Substitutions in a minibinder against a Plantactinospora flavin reductase

Target, the flavin reductase (possibly one domain of it): MNINEPGRPHVPLRPLWLCRSCTAAWPCPTARNRLPVEYHADPVGLHRYLAAMLQAAIDDLYRLSPDPGPDPAIMYARFLAWVRPRLLITRARLRIDASGNWCRPRGGPPSAKPRTGGEMPGGPD

Starting binder, 79 residues: MNEEQLRERYEEIKRELKEKLKGKVDEERLDALFEMVFNRNLDLLELFEDLVGLSEEAAEAVVRSMREMMESVAKRAIR

The two are predicted to dock like this:
């Protein structure tokens, strides 16, 4: 039982790769929620960080149980497969929050906005 | 660069490394590790494309990274 430790980060406890804060397998649900927000401006940096962690986890778990050792496909799914979708979702949410306006969906119809100054628009935008 | 082009580069590197390691490794495990490295680098390529912009320089950096990771994995597989 983790005794109340406010501010303790959701980081891995090696060599078993459990979260220090919540004891779930790391990256825990909280880490998966927080990391894309933290790295929203550096998506390559997040990928590099988690790829380094993936390799360290494979090495640690192989050392603990080498036959058969950790399955690389399962480890990739655990550390990295969720990252790109979460970054895309996070980017869309931050764009909505920052602008206060909806972004036009990709491939959707053009949205016309009335021109200021009373000028009659030449056509839809 | 697209997934098909990245896989072509991957298969070339894989053939090269497996020739050097013939008889020194568990080929089934090595194949699984190599496929993980491919998937990591495809994800990175797509991350550049979707969120950053995929320049020719970025694409070649991904290929260079993939080769380095495969070499590292191969060295660790020798036992």
């Amino acid at each position: 039982m983790n005794i109340n430790e406010p501010g303790r980060p959701h980081v891995p406890l090696r060599p078993l790769w459990l979260c220090r804060s919540c004891t779930a397998a790391w990256p825990c649900p909280t880490a998966r929620n927080r990391l894309p927000v933290e790295y929203h401006a550096d998506p390559v940096g997040l990928h590099r960080y988690l790829a380094a962690m993936l390799q360290a986890a494979i090495d640690d778990l192989y050392r603990l149980s080498p036959d058969p050792g950790p399955d690389p496909a399962i480890m990739y799914a655990r550390f990295l497969a969720w990252v790109r979708p979460r970054l895309l979702i996070t980017r869309a949410r931050l764009r909505i929050d920052a602008s206060g306006n909806w972004c036009r969906p990709r491939g959707g119809p053009p949205s016309a906005k009335p021109r200021t100054g009373g000028e009659m628009p030449g056509g839809p935008d | 660069m697209n997934e098909e082009q990245l896989r072509e580069r991957y298969e070339e590197i894989k053939r090269e490394l497996k020739e050097k390691l013939k008889g020194k490794v568990d080929e089934e495990r090595l194949d699984a590790l190599f496929e993980m490295v491919f998937n990591r680098n495809l994800d990175l390529l797509e991350l550049f494309e979707d969120l950053v912009g995929l320049s020719e320089e970025a694409a070649e950096a991904v290929v260079r990274s993939m080769r380095e990771m495969m070499e590292s994995v191969a060295k660790r597989a020798i036992r």

The site was mostly helical. Target Leu54, Ile58, Pro72, Tyr76 and Leu80 formed its largely nonpolar middle. On one side lay Pro43, Val44, His47 and the stretch from Arg84 to Arg91; on the other lay Asp59, Tyr62 and a loop from Pro66 to Gly69. The binder met it mainly with its second helix, which held every substituted position except 76.

All structures and effects on binding were computed with a model, and none was measured. Each trial was built on and compared with the template, the best design up to that point.

1. Changing binder methionine 36 to isoleucine lowered predicted affinity. Methionine had lain against target Leu54, Ile58, Pro72 and Tyr76, whereas the variant could not be placed reliably. A long, flexible side chain probably fitted this nonpolar patch better than a shorter, branched one.

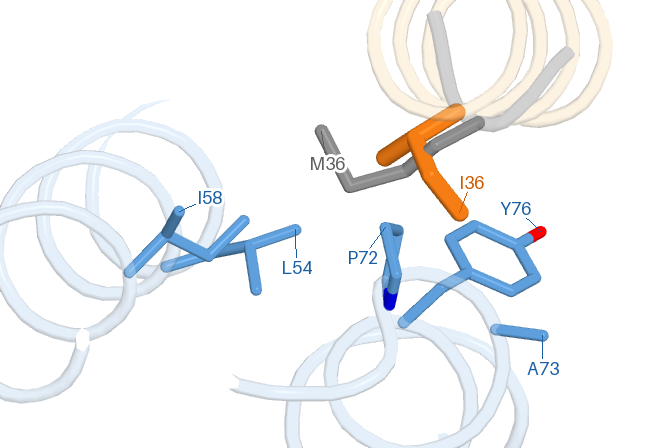
Binder methionine 36 (gray) to isoleucine (orange), with target Leu54, Ile58, Pro72 and Tyr76 in blue. In every panel, a dashed line is a polar contact in that particular model; the discussion ignores those that don't recur across predictions.

2. Binder leucine 51 to phenylalanine was strongly favored by the calculation and entered the template. The ring kept leucine's contacts with target Pro43, Leu88 and Arg91 and added Leu87. Elsewhere, binder Asp43 gained a hydrogen bond and packing with target Tyr76, and binder Asp50 reached target Leu88. The gain may have reflected both fuller local packing and better seating of the helix.

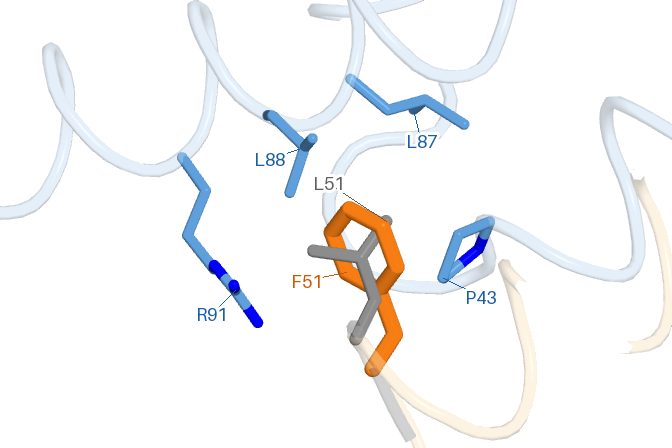
Binder leucine 51 to phenylalanine, with target Pro43, Leu87, Leu88 and Arg91.

3. Binder glutamate 46 to leucine, leucine 47 to isoleucine and arginine 76 to histidine together raised predicted affinity, and all were carried forward. Leu46 still touched target Arg84 but gave up the salt bridge. Ile47 kept target His47 and Arg84 and added Pro43, Val44 and Leu87. On the third helix, His76 replaced a salt bridge to target Asp59 with a hydrogen bond and rested against Asp59 and Tyr62. Broader packing may have outweighed the lost charge pairs, though no single substitution could be credited.

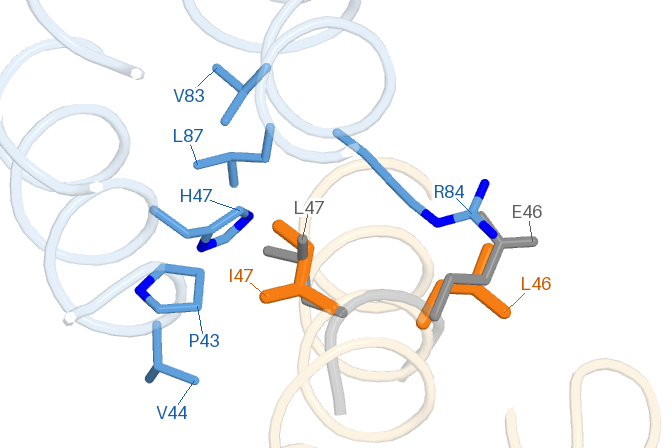
Binder leucine 47 to isoleucine and glutamate 46 to leucine, with target Pro43, Val44, His47, Arg84 and Leu87.

4. Predicted affinity fell sharply on changing binder aspartate 43 to leucine. Aspartate had accepted a hydrogen bond from target Tyr76, and the variant had no dependable binding mode. Leucine's side chain cannot make that bond, which plausibly helped position the helix.

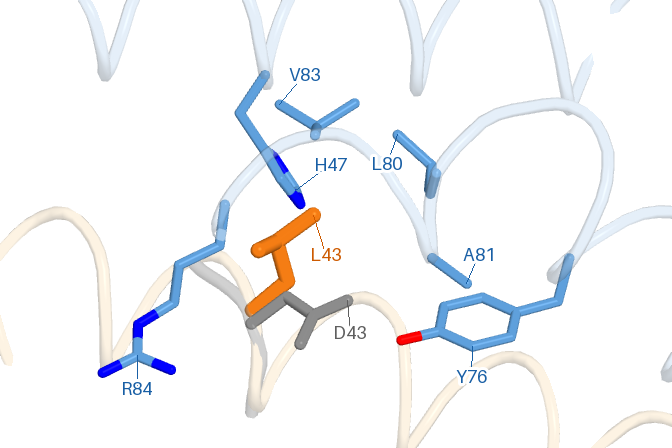
Binder aspartate 43 to leucine, laid onto the template's pose, with target His47, Tyr76, Leu80 and Arg84.

5. Binder arginine 40 to lysine left predicted affinity about the same and was not kept. Both residues lay against target Ala51 and Leu80 and made a backbone hydrogen bond to His47, so one long, positive side chain seemed to serve as well as the other.

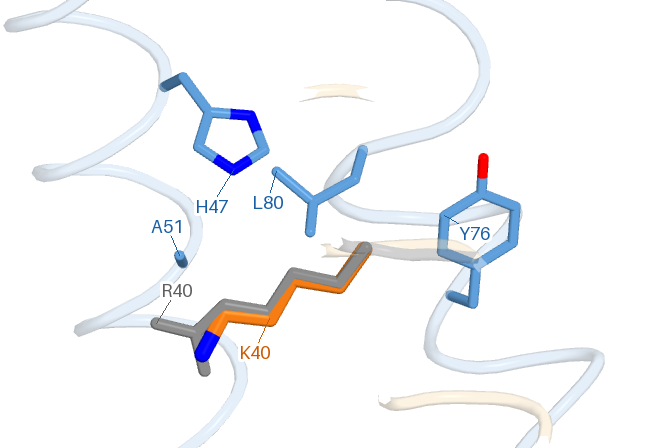
Binder arginine 40 to lysine, with target His47, Ala51, Tyr76 and Leu80.

6. Binder aspartate 43 to proline, phenylalanine 48 to tyrosine and aspartate 50 to leucine were strongly disfavored as a set. In the template, Asp43 had bonded to target Tyr76, Phe48 had touched target Val44, and Asp50 had formed a salt bridge with target Arg84. The variant's placement was uncertain. Loss of both carboxylates or distortion of the helix by proline could have been responsible, but the effects were not separated.

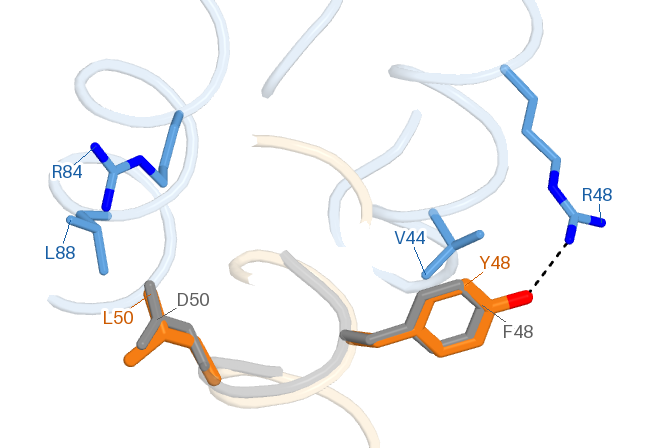
Binder aspartate 50 to leucine and phenylalanine 48 to tyrosine, with target Val44, Arg48, Arg84 and Leu88.

7. With binder alanine 32 changed to methionine, predicted affinity was lower. Either residue touched target Pro72. Binder Arg40 gained contact with target Tyr76, but hydrogen bonds from binder Arg29 and His76 to target Pro66 and Asp59 disappeared, as did binder Met69's contact with target Gln55. The extra bulk may have nudged this end of the binder away.

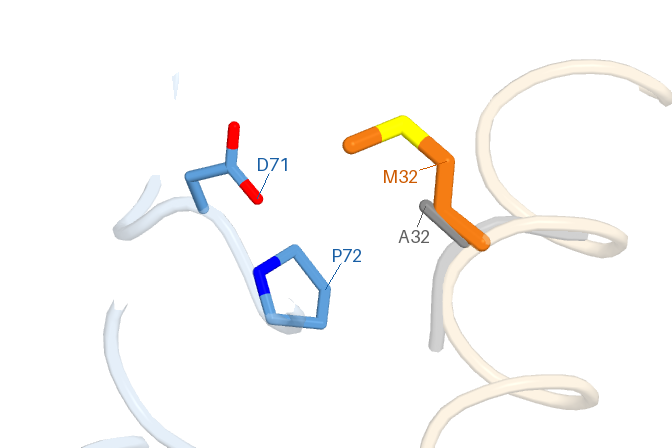
Binder alanine 32 to methionine, with target Asp71 and Pro72.

8. Combining binder arginine 29 to valine, leucine 44 to phenylalanine and phenylalanine 51 to glutamine gave much lower predicted affinity. Arg29 had made hydrogen bonds and a salt bridge with the target loop, Leu44 had touched target His47, and Phe51 had covered the patch around target Leu87. No trustworthy arrangement emerged for the variant, so the cause remained unresolved.

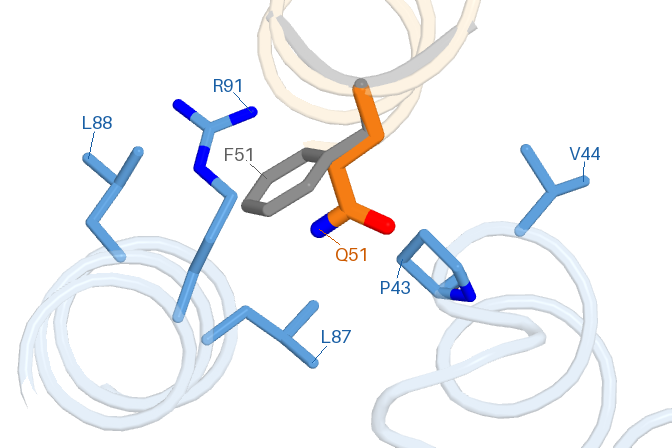
Binder phenylalanine 51 to glutamine, laid onto the template's pose, with target Pro43, Leu87, Leu88 and Arg91.

9. Binder arginine 40 to valine gave much higher predicted affinity and became part of the template. Valine kept the backbone hydrogen bond to target His47 and the contact with Leu80, while exchanging Ala51 for Tyr76. Since lysine had made no difference, a compact, uncharged side chain probably suited this nonpolar spot better than a long, positive one.

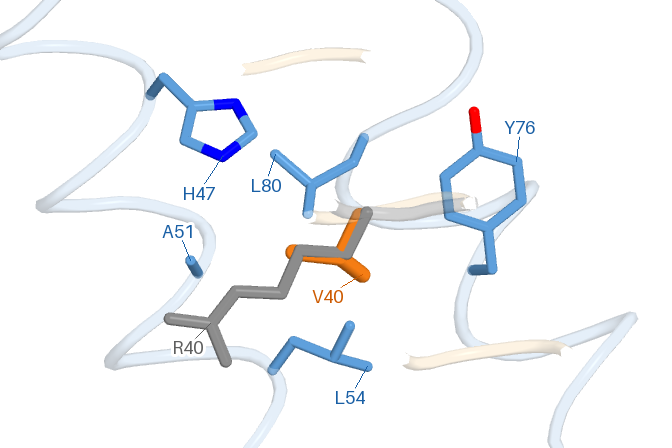
Binder arginine 40 to valine, with target His47, Ala51, Tyr76 and Leu80.

10. Binder leucine 44 to methionine was neutral in the calculation, and leucine stayed. Methionine reached target Val44 and Arg48 as well as His47, but touching more of the surface brought no evident benefit.

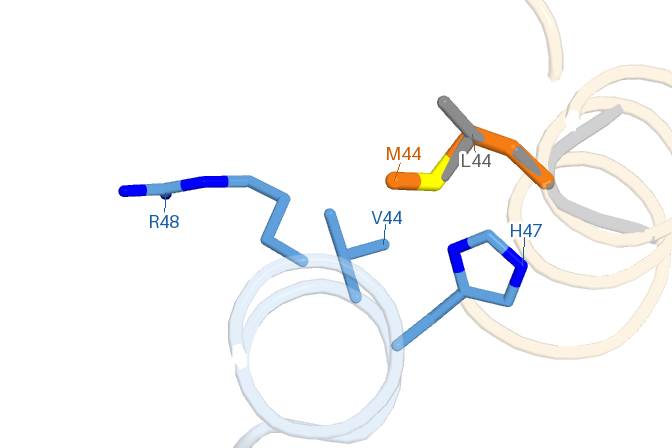
Binder leucine 44 to methionine, with target Val44, His47 and Arg48.

11. Changing binder phenylalanine 51 to glycine hardly moved predicted affinity, and the template stood. Packing against target Pro43, Leu87 and Leu88 vanished, leaving only a glancing contact with Arg91. The contacts did not explain this tolerance, given the ring's large benefit in trial 2; the intervening substitutions may have reduced reliance on it.

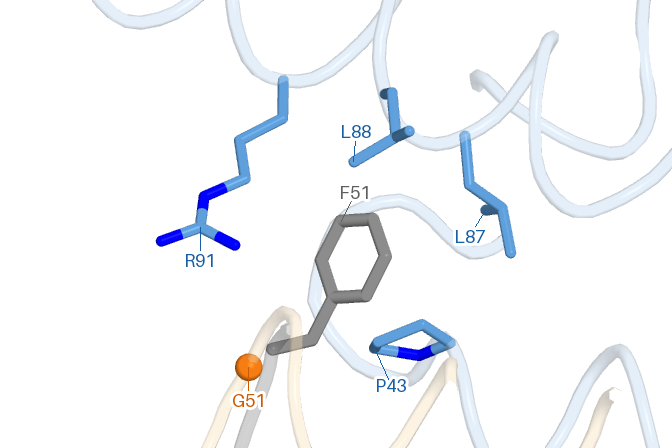
Binder phenylalanine 51 to glycine, with target Pro43, Leu87, Leu88 and Arg91.

12. Together, binder leucine 44 to histidine, isoleucine 47 to glutamine and histidine 76 to arginine were strongly disfavored. His44 kept target His47 and added Arg48, but Gln47 lost target Pro43, Val44 and Arg84, retaining only His47. Arg76 merely grazed target Asp59, which also lost its salt bridge to binder Lys75. Thinner contact on both sides of the site was a plausible cause.

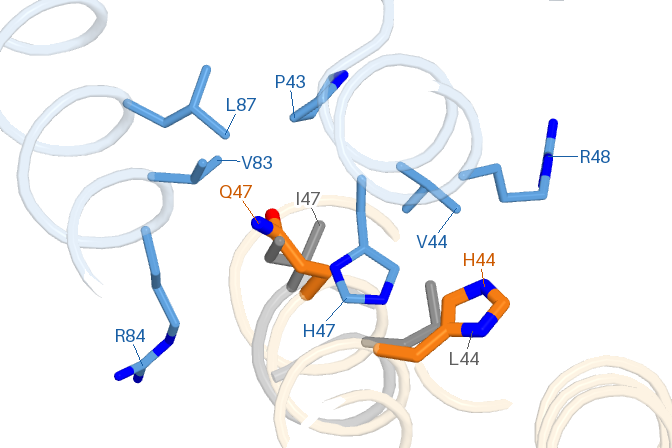
Binder isoleucine 47 to glutamine and leucine 44 to histidine, with target Pro43, Val44, His47, Arg48 and Arg84.

13. Binder alanine 32 to leucine, methionine 36 to arginine and leucine 44 to methionine jointly lowered predicted affinity. Leu32 scarcely reached target Pro72. Arg36 left target Leu54 and Ile58 and lay against Pro72, Ala73 and Tyr76. Met44 repeated the contacts that had been neutral in trial 10, which pointed to bulk at 32, charge at 36, or both.

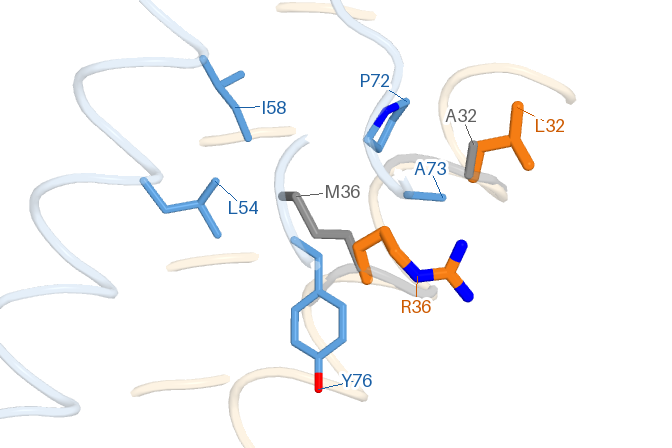
Binder methionine 36 to arginine and alanine 32 to leucine, with target Leu54, Ile58, Pro72 and Tyr76.

14. The set of binder arginine 29 to valine, aspartate 43 to leucine and isoleucine 47 to tyrosine was disfavored by the calculation. Val29 lost the hydrogen bonds to the target loop. Leu43 touched target His47, Tyr76, Leu80 and Arg84 but lacked the bond to Tyr76. Tyr47 added target Leu87 and a hydrogen bond to the Arg84 backbone, while binder Leu46 and Asp50 lost contacts. The new packing apparently failed to compensate.

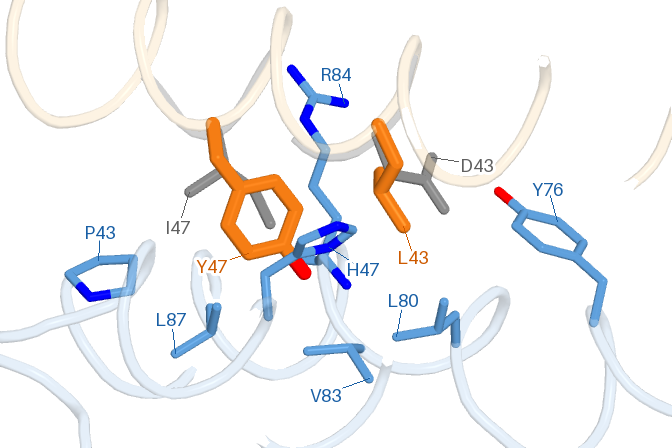
Binder isoleucine 47 to tyrosine and aspartate 43 to leucine, with target His47, Tyr76, Leu80, Arg84 and Leu87.

15. Binder arginine 29 to lysine made little difference to predicted affinity and was not adopted. Lysine stayed against target Tyr62 but lost the hydrogen bonds to the backbone of Pro66 and Pro68, suggesting that these contributed little.

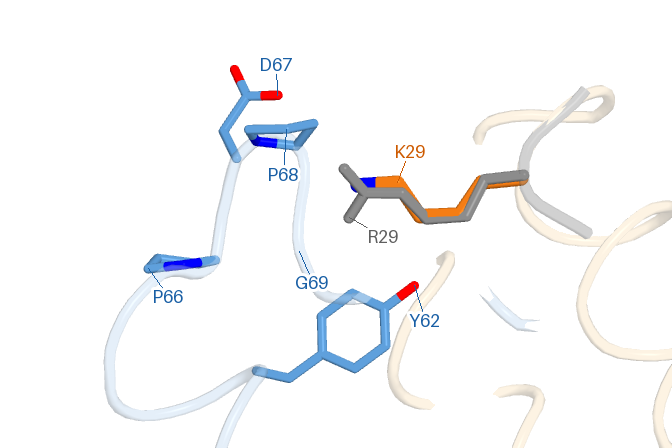
Binder arginine 29 to lysine, with target Tyr62, Pro66, Asp67 and Pro68.

16. Returning binder leucine 46 to glutamate left predicted affinity essentially unchanged, so leucine remained. Both touched target Arg84, and the earlier salt bridge did not re-form. This hinted that the gain in trial 3 owed more to position 47 or 76.

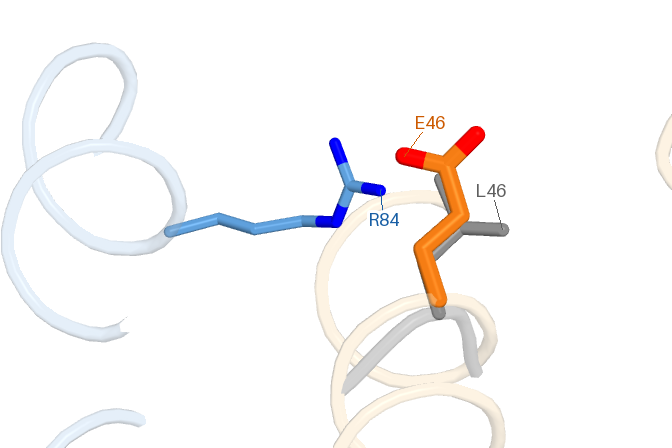
Binder leucine 46 to glutamate, with target Arg84.

17. Binder arginine 29 to alanine was neither favored nor disfavored, and the template kept arginine. Alanine gave up target Tyr62 and the loop and made no lasting contact. As with lysine, the lost hydrogen bonds seemed dispensable, perhaps because water could satisfy the loop equally well.

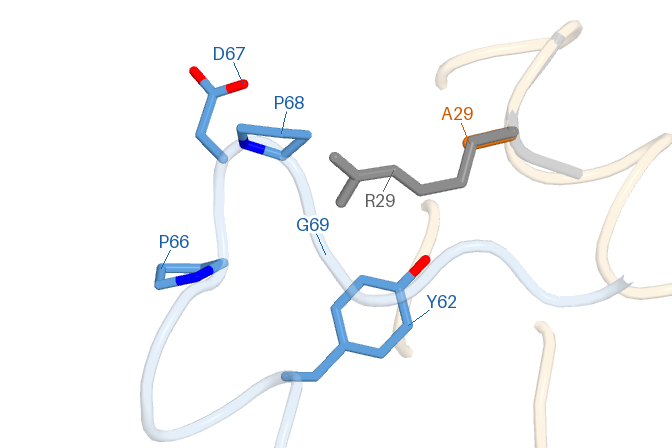
Binder arginine 29 to alanine, with target Tyr62, Pro66, Asp67 and Pro68.

The best design was the template from trial 9, with much higher predicted affinity than the start and a confidently modelled interface. It differed from the start by Val40, Leu46, Ile47, Phe51 and His76.

Its sequence: MNEEQLRERYEEIKRELKEKLKGKVDEERLDALFEMVFNVNLDLLLIFEDFVGLSEEAAEAVVRSMREMMESVAKHAIR

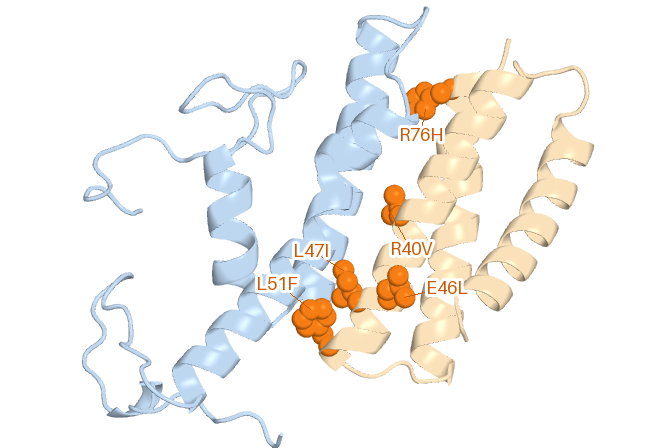
The whole final complex, with the target pale blue, the binder pale orange and side chains that differ from the start as orange spheres.

The predictions favored a binder anchored around target Tyr76 and its nonpolar neighbors. Single substitutions supported small alanine at binder position 32, flexible methionine at 36, compact valine at 40 and hydrogen-bonding aspartate at 43. Isoleucine at 47, aspartate at 50 facing target Arg84, and histidine at 76 facing target Asp59 had support only from combined substitutions. Phenylalanine at 51 was strongly preferred to leucine, although glycine later matched it. Binder positions 29, 44 and 46 tolerated every single substitution tried. The calculation disfavored bulk at 32, isoleucine at 36 and, most strongly, loss of the aspartate at 43, along with combinations that put arginine at 36 or glutamine at 47.